Mutating a minibinder against a Rhizobium DUF2441 protein

The target is a DUF2441 domain-containing protein from an unclassified Rhizobium, and the sequence used here may be just one domain of it. The site is a mostly helical surface, bordered by loops, that mixes hydrophobic and charged side chains.

Target sequence: MITMSETLFHFAPTKLGPGSIIEPGNWGRILKRYNTVNNNGWIIARELLFEGVRTHMFPDKPSRLSSSFAFRTKVEADRYQQANDGNLLNVLHEVEIADRALPQHEGRLRHLDWPEQGVPFLDPTRLKAMQYWQGIGNGDAEIVTASPLRILRAL

Starting binder, 94 residues: GKVEKAKRTVKELKEKIADKGLNLEEAKKLKKEMERAFLDIYDLFLFLKAAGKEEYKEKIKILHKLLKKVLAFAKEAVDRIEKKEKEEARRKNS

Modelled complex:
């Protein structure tokens, strides 16, 4: 559970002023635009498998498709940016969860990794989803919340 | 049937995780057994849900409960693995 006193970290495509609100669901809206030619369909498959396990076994956890995402620490955010070239131009912000009564989840980022080379996709990904929604394991994490995020300041 | 097999599997896993004397390698093996059980029971659960027959409602409820138990057992196994790994690391530092 996220402590109610903590500042979190979030990438946005432009510098935002204090008090700005980041509405949840951006990742889901991005995925709605994926097509079979220009986008990686395995990302869709992973997200649908994660949502399937969530709805069946962890219904109180927030859906990744309708949520906001943040990092607990700047160091984790920086590591994520280095590993994901698409974020190179994004601006890191300090943020807070705007409505702490809405669902939150801390999921370990390693469970989003692709299965080992040479193994089937489906079963290993369902296990990763199970582990992600249970919040088990170690390593860098992301905070998923149904809440909007409030910008505290750009970094 | 398949639901009764699932019940037996979960009962066996419960007995194994109740063993407080499991060593690290035994806990890791048990975690893998629980993962296999989750996948097998989840497949059956989804199959029965997709069939949509009224006669399957009770079986679906049983399978859902079994899945919750396997998840709890797997979490316990992970907790034990992490505890033992921490103890080993601390002995190396002292």
């Amino acid at each position: 559970m996220i402590t109610m006193s903590e500042t979190l970290f979030h990438f946005a495509p432009t510098k935002l002023g204090p008090g700005s609100i980041i509405e949840p669901g951006n990742w889901g809206r991005i995925l709605k635009r994926y097509n079979t030619v220009n986008n990686n369909g395995w990302i869709i498959a992973r997200e649908l498998l994660f949502e399937g396990v969530r709805t069946h076994m962890f219904p109180d956890k927030p859906s990744r498709l309708s949520s906001s995402f943040a990092f607990r620490t700047k160091v984790e955010a920086d590591r994520y940016q280095q590993a994901n070239d698409g974020n190179l131009l994004n601006v890191l912000h300090e943020v807070e969860i705007a409505d702490r009564a809405l669902p939150q989840h801390e999921g370990r980022l390693r469970h989003l990794d692709w299965p080992e080379q040479g193994v089937p996709f489906l079963d290993p990904t369902r296990l990763k989803a199970m582990q992600y929604w249970q919040g088990i394991g170690n390593g860098d994490a992301e905070i998923v919340t149904a809440s909007p995020l409030r910008i505290l300041r750009a970094l | 049937g398949k639901v009764e097999k699932a019940k037996r599997t979960v009962k066996e896993l419960k007995e194994k995780i109740a063993d407080k004397g499991l060593n690290l390698e035994e806990a890791k093996k048990l975690k893998k057994e629980m993962e296999r059980a989750f996948l097998d029971i989840y497949d059956l659960f989804l199959f029965l849900k997709a069939a949509g027959k009224e006669e399957y409602k009770e079986k679906i409820k049983i399978l859902h409960k079994l899945l919750k138990k396997v998840l709890a057992f797997a979490k316990e196994a992970v907790d034990r693995i992490e505890k033992k790994e921490k103890e080993e690391a601390r002995r190396k530092n002292s």

All structures and binding outcomes here are computed, and none is measured. The starting binder meets the site with its second and third helices. The second runs past target V53, H56, D123, R126, L127, M130 and Q131, while the third lies against target H56, M57, F58, M130, Q134 and I136. Mutations are always in the binder, and each variant is built on the best design so far and compared with it.

We begin with L to Y at position 39 and K to Q at position 68. Predicted binding is greatly diminished. Binder L39 rests against target D123 and L127, whereas K68 only grazes target M57. The variant cannot be placed reliably, so its contacts are unknown. Tyrosine may be too bulky for the leucine's space, but the two mutations cannot be separated.

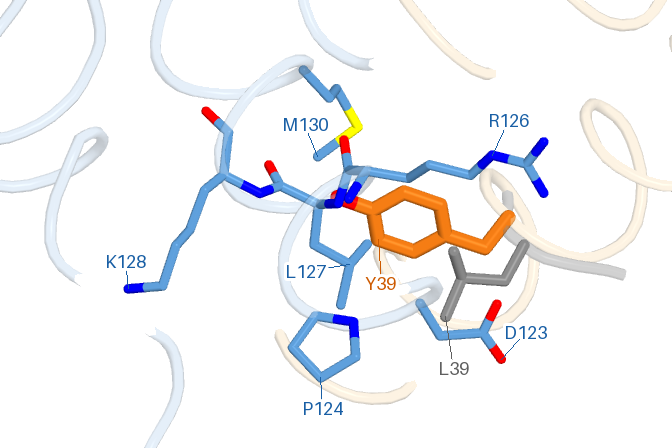
L39Y laid onto the earlier pose near target D123, R126 and L127, with the old side chain gray, the new one orange and target residues blue. Dashes in these pictures mark polar contacts in a single prediction; a bond that most other predictions lack is treated as absent in the text.

With E to V at position 35 and L to I at position 39, the predicted strength of binding shrinks. Both new side chains keep their predecessors' packing, V35 against target L127 and I39 against target D123 and L127. Valine cannot make the glutamate's hydrogen bond to target Q131, however. That loss may matter, as may putting two beta-branched residues into a helix.

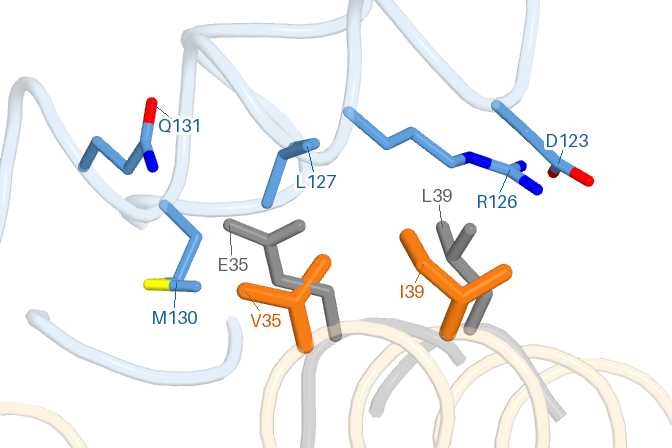
E35V and L39I beside target D123, L127 and Q131.

Were the binder to take on L to D at position 39 and L to W at position 71, the expected result would be a large loss of binding. No dependable pose emerges. Aspartate would put a negative charge beside target D123, and tryptophan would have to fit where L71 nestles among target M57, F58, M130 and Q134. Either could be responsible.

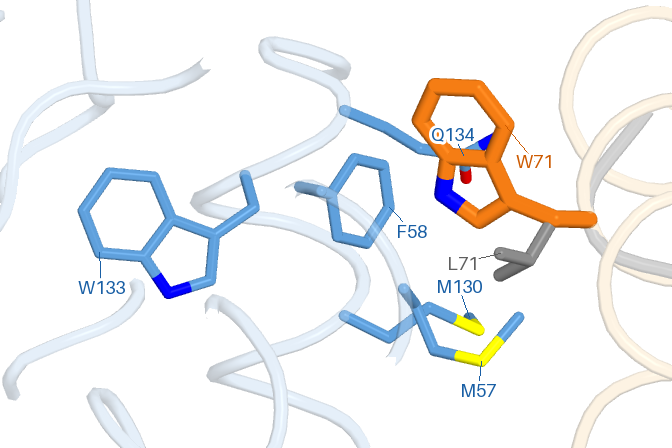
L71W laid onto the earlier pose among target M57, F58, M130 and Q134.

Here D to A at position 43 is examined alone. Modelled binding is sharply diminished, and the placement becomes uncertain. Binder D43 forms a salt bridge with target R126 while sitting close to the like charge of target D123. Alanine removes both, so I infer that the bridge is worth considerably more than the repulsion costs.

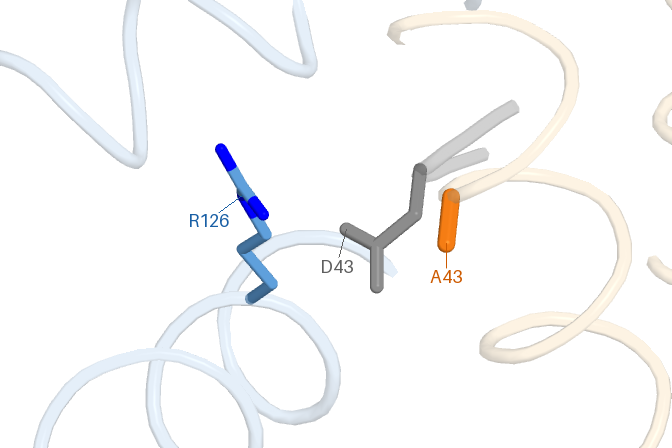
D43A beside target R126.

For the variant combining D to A at position 43 with L to I at position 71, predicted binding falls steeply. Again there is no trustworthy pose. Since D43A does this by itself, we learn only that isoleucine, in the leucine's place against target M57, F58, M130 and Q134, does not rescue it.

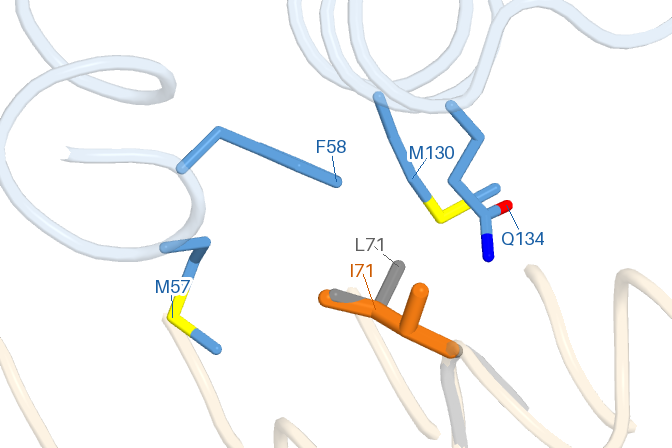
L71I laid onto the earlier pose among target M57, F58, M130 and Q134.

Giving the binder E to K at position 35 and Y to R at position 42 brings a large predicted loss of binding. Binder Y42 lies against target V53, H56 and R126 and hydrogen bonds to H56, while E35 bonds to target Q131. The variant has no reliable placement. Replacing the ring with a positive charge next to target R126 looks unfavorable, though the charge reversal at 35 could contribute.

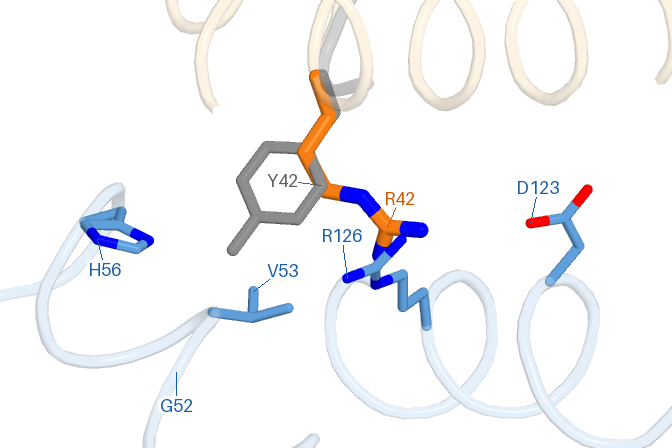
Y42R laid onto the earlier pose near target V53, H56 and R126.

Next are F to T at position 45 and E to Q at position 82. Computed binding is much diminished. Threonine still touches target H56, but offers less surface than a phenyl ring, and Q82 gives up the glutamate's faint contact with target G137 and N138. Elsewhere, binder Y42 trades its hydrogen bond to target H56 for bonds to the backbone of target G52 and V53, and binder E35 loses its bond to target Q131. The interface seems to shift, though neither mutation is isolated as the cause.

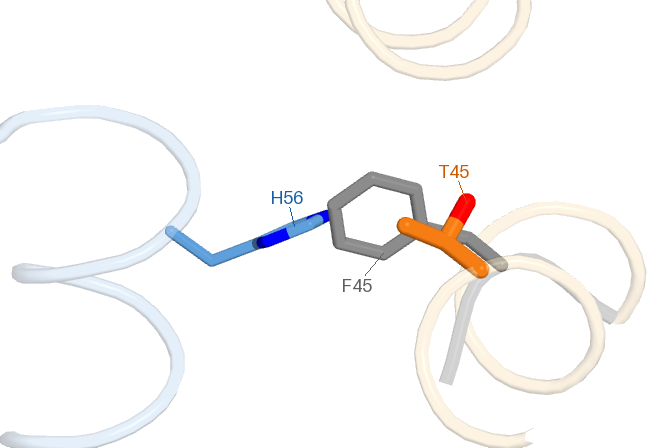
F45T beside target H56.

For the variant with L to R at position 39, the predicted strength of binding shrinks drastically. One might expect arginine to pair with target D123, but no credible pose results. The leucine also covers target L127, and target R126 is nearby, so a long cation is probably a poor substitute. A compact hydrophobic residue would fit everything seen at this position.

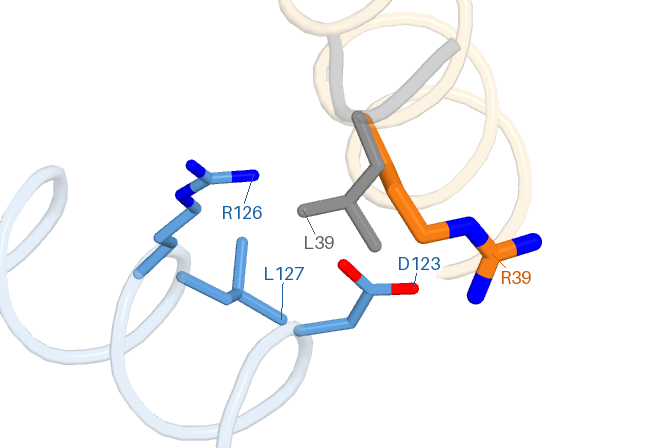
L39R beside target D123, R126 and L127.

Were the binder to adopt L to Q at position 46 and K to H at position 49, we would expect a loss of binding. Originally L46 just brushes target H56 and R126, and K49 brushes H56. Now Q46 hydrogen bonds to target R126 and H49 sits against target H56. These apparently closer contacts do not explain the outcome.

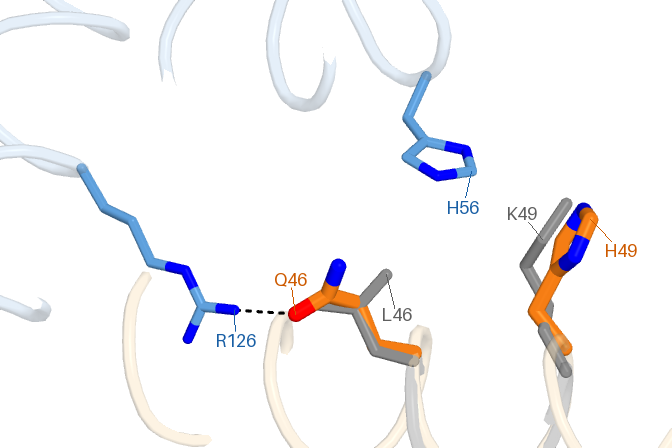
L46Q and K49H beside target H56 and R126.

Here the mutation is L to Y at position 67. Predicted binding is severely diminished, leaving no settled pose. Binder L67 lies against target M57, a natural pairing of nonpolar side chains. The larger, more rigid tyrosine may simply not fit there.

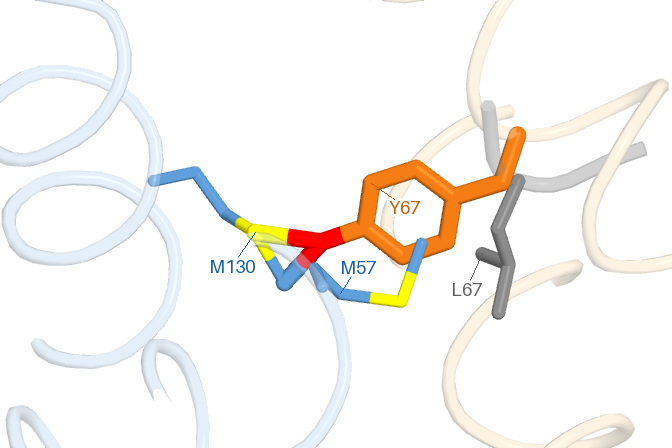
L67Y near target M57 and M130.

With L to I at position 71 and F to Y at position 73, the predicted strength of binding grows. Isoleucine keeps the leucine's contacts with target M57, F58, M130 and Q134, including the backbone hydrogen bond to Q134. Neither residue at 73 touches the target consistently, and binder Y42 loses its packing against target H56. The contacts offer no clear reason for the gain, and both mutations carry forward in the new best design so far.

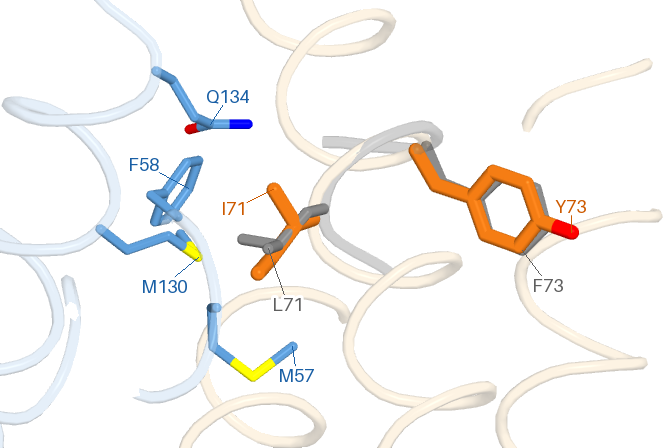
L71I and F73Y, with target M57, F58, M130 and Q134.

Introducing E to N at position 35 and V to A at position 78 gives a predicted improvement in binding. Asparagine stays against target L127 without the glutamate's hydrogen bond to target Q131, and alanine only skims target I136, where valine made firm contact. Thinner contacts do not account for a gain, although alanine generally suits a helix better than valine. Evidently a design can improve without the Q131 bond, which weakens that explanation for the earlier E35V pair. Both mutations are kept.

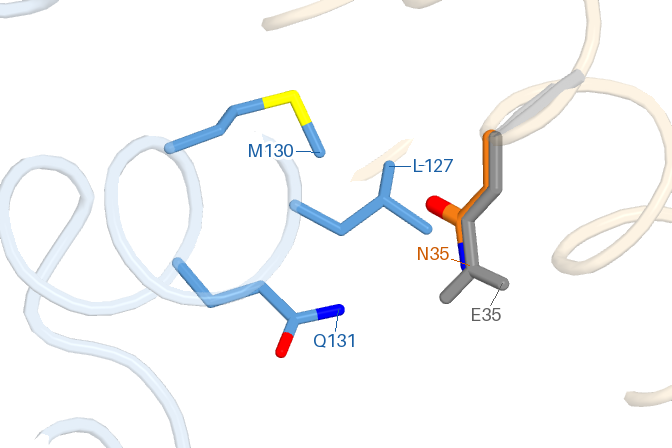
E35N near target L127, M130 and Q131.

Here F to L at position 38 is examined. Modelled binding is greatly diminished. Leucine keeps the phenylalanine's contact with target M130 and adds target L127. Binder Y42 and F45 now reach target M57, but Y42 loses its hydrogen bonds to target H56 and the backbone of target G52. The ring at 38 may both cover the methionine and hold neighboring side chains in position.

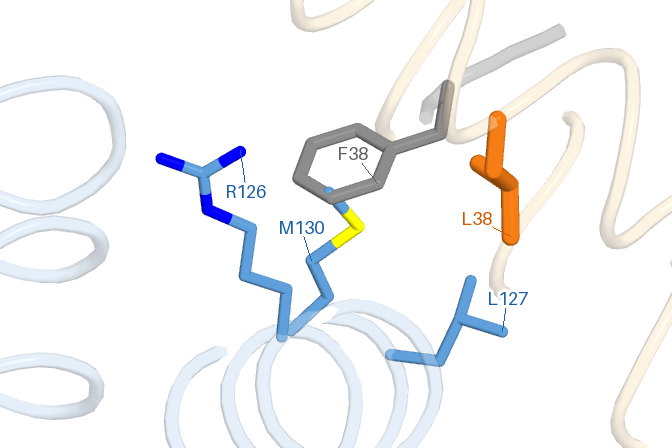
F38L beside target R126, L127 and M130.

For the variant with H to F at position 64 and I to S at position 71, predicted binding persists at about the same strength. Phenylalanine stays against target M57 but lacks the histidine's hydrogen bond to the backbone of target H56. Serine lets go of target M57 and F58, while still touching M130 and hydrogen bonding to Q134. Binder F38 and Y42 gain contact with target M57, and binder L46 with target H56, which may compensate. Neither mutation is kept.

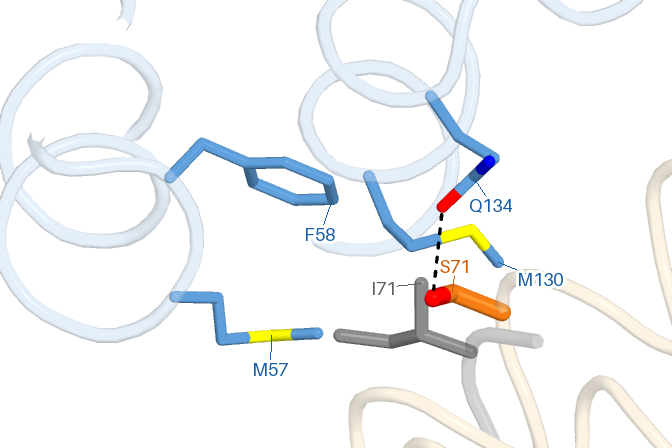
I71S among target M57, F58, M130 and Q134.

Were the binder to take on H to K at position 64 and L to Q at position 67, the predicted result would be a loss of binding. Both still touch target M57. The bond from 64 to the backbone of target H56 disappears, and Q67 hydrogen bonds to H56 while binder Y42 ceases to. Since the H64F variant also lacks that backbone bond and holds up, I suspect the more polar surroundings of target M57.

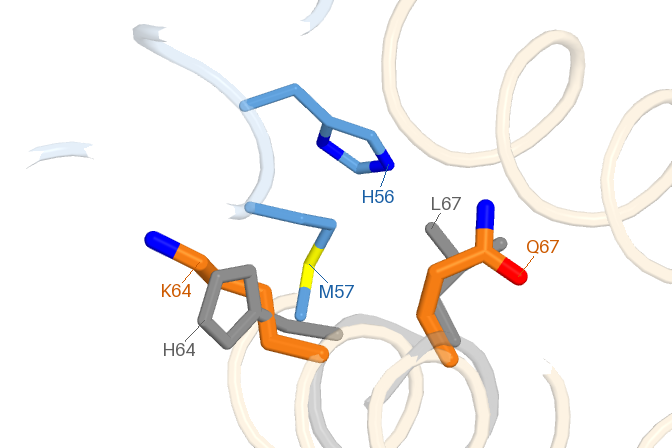
H64K and L67Q beside target H56 and M57.

Here we examine K to F at position 31. Predicted binding is enhanced. The lysine scarcely reaches target Q131, whereas phenylalanine settles against target I136, plausibly extending the hydrophobic interface. Binder N35 gains a hydrogen bond to target Q131, Y42 regains its packing against target H56, and K75 meets target Q134. Binder Y42 and I71 lose their backbone hydrogen bonds with target G52 and Q134, respectively. The mutation is kept.

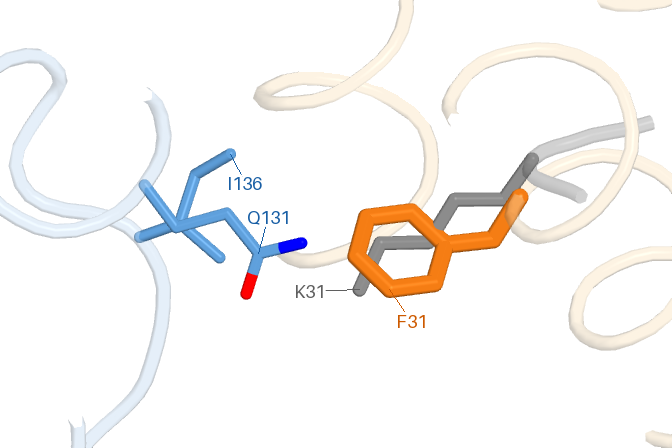
K31F near target Q131 and I136.

The best design overall therefore carries K31F, E35N, L71I, F73Y and V78A. It is predicted to bind far better than the start, with a confidently modelled interface.

Final binder: GKVEKAKRTVKELKEKIADKGLNLEEAKKLFKEMNRAFLDIYDLFLFLKAAGKEEYKEKIKILHKLLKKVIAYAKEAADRIEKKEKEEARRKNS

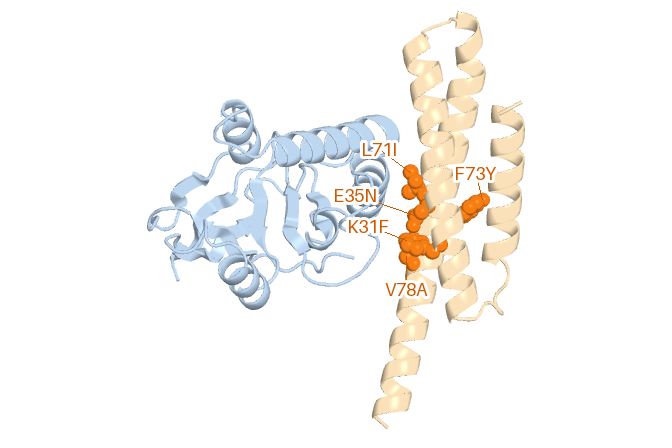
The final complex, with the target pale blue, the binder pale orange and side chains that differ from the start as orange spheres.

The predictions favor a binder that covers this target's nonpolar side chains while pairing with its R126. The clearest preferences, from single mutations, are for aspartate at 43 opposite target R126, phenylalanine at 38 over target M130, leucine at 39 against target L127, leucine at 67 against target M57, and phenylalanine at 31 against target I136. Aromatic Y42 and F45 around target H56 also look worth keeping, although they are changed only in pairs.

Positions 64 and 71 seem more accommodating. The best design uses histidine and isoleucine, but phenylalanine and serine are tolerated together. Asparagine at 35 and alanine at 78 are likewise favored as a pair. Around the edge, the final model has binder R36 in a salt bridge with target D123, and binder K75 and E82 hydrogen bonding to the target loop at G135 and N138. The predictions argue against removing the acid at 43, shrinking the ring at 38, or putting arginine at 39 or tyrosine at 67, and more tentatively against making both 64 and 67 strongly polar beside target M57.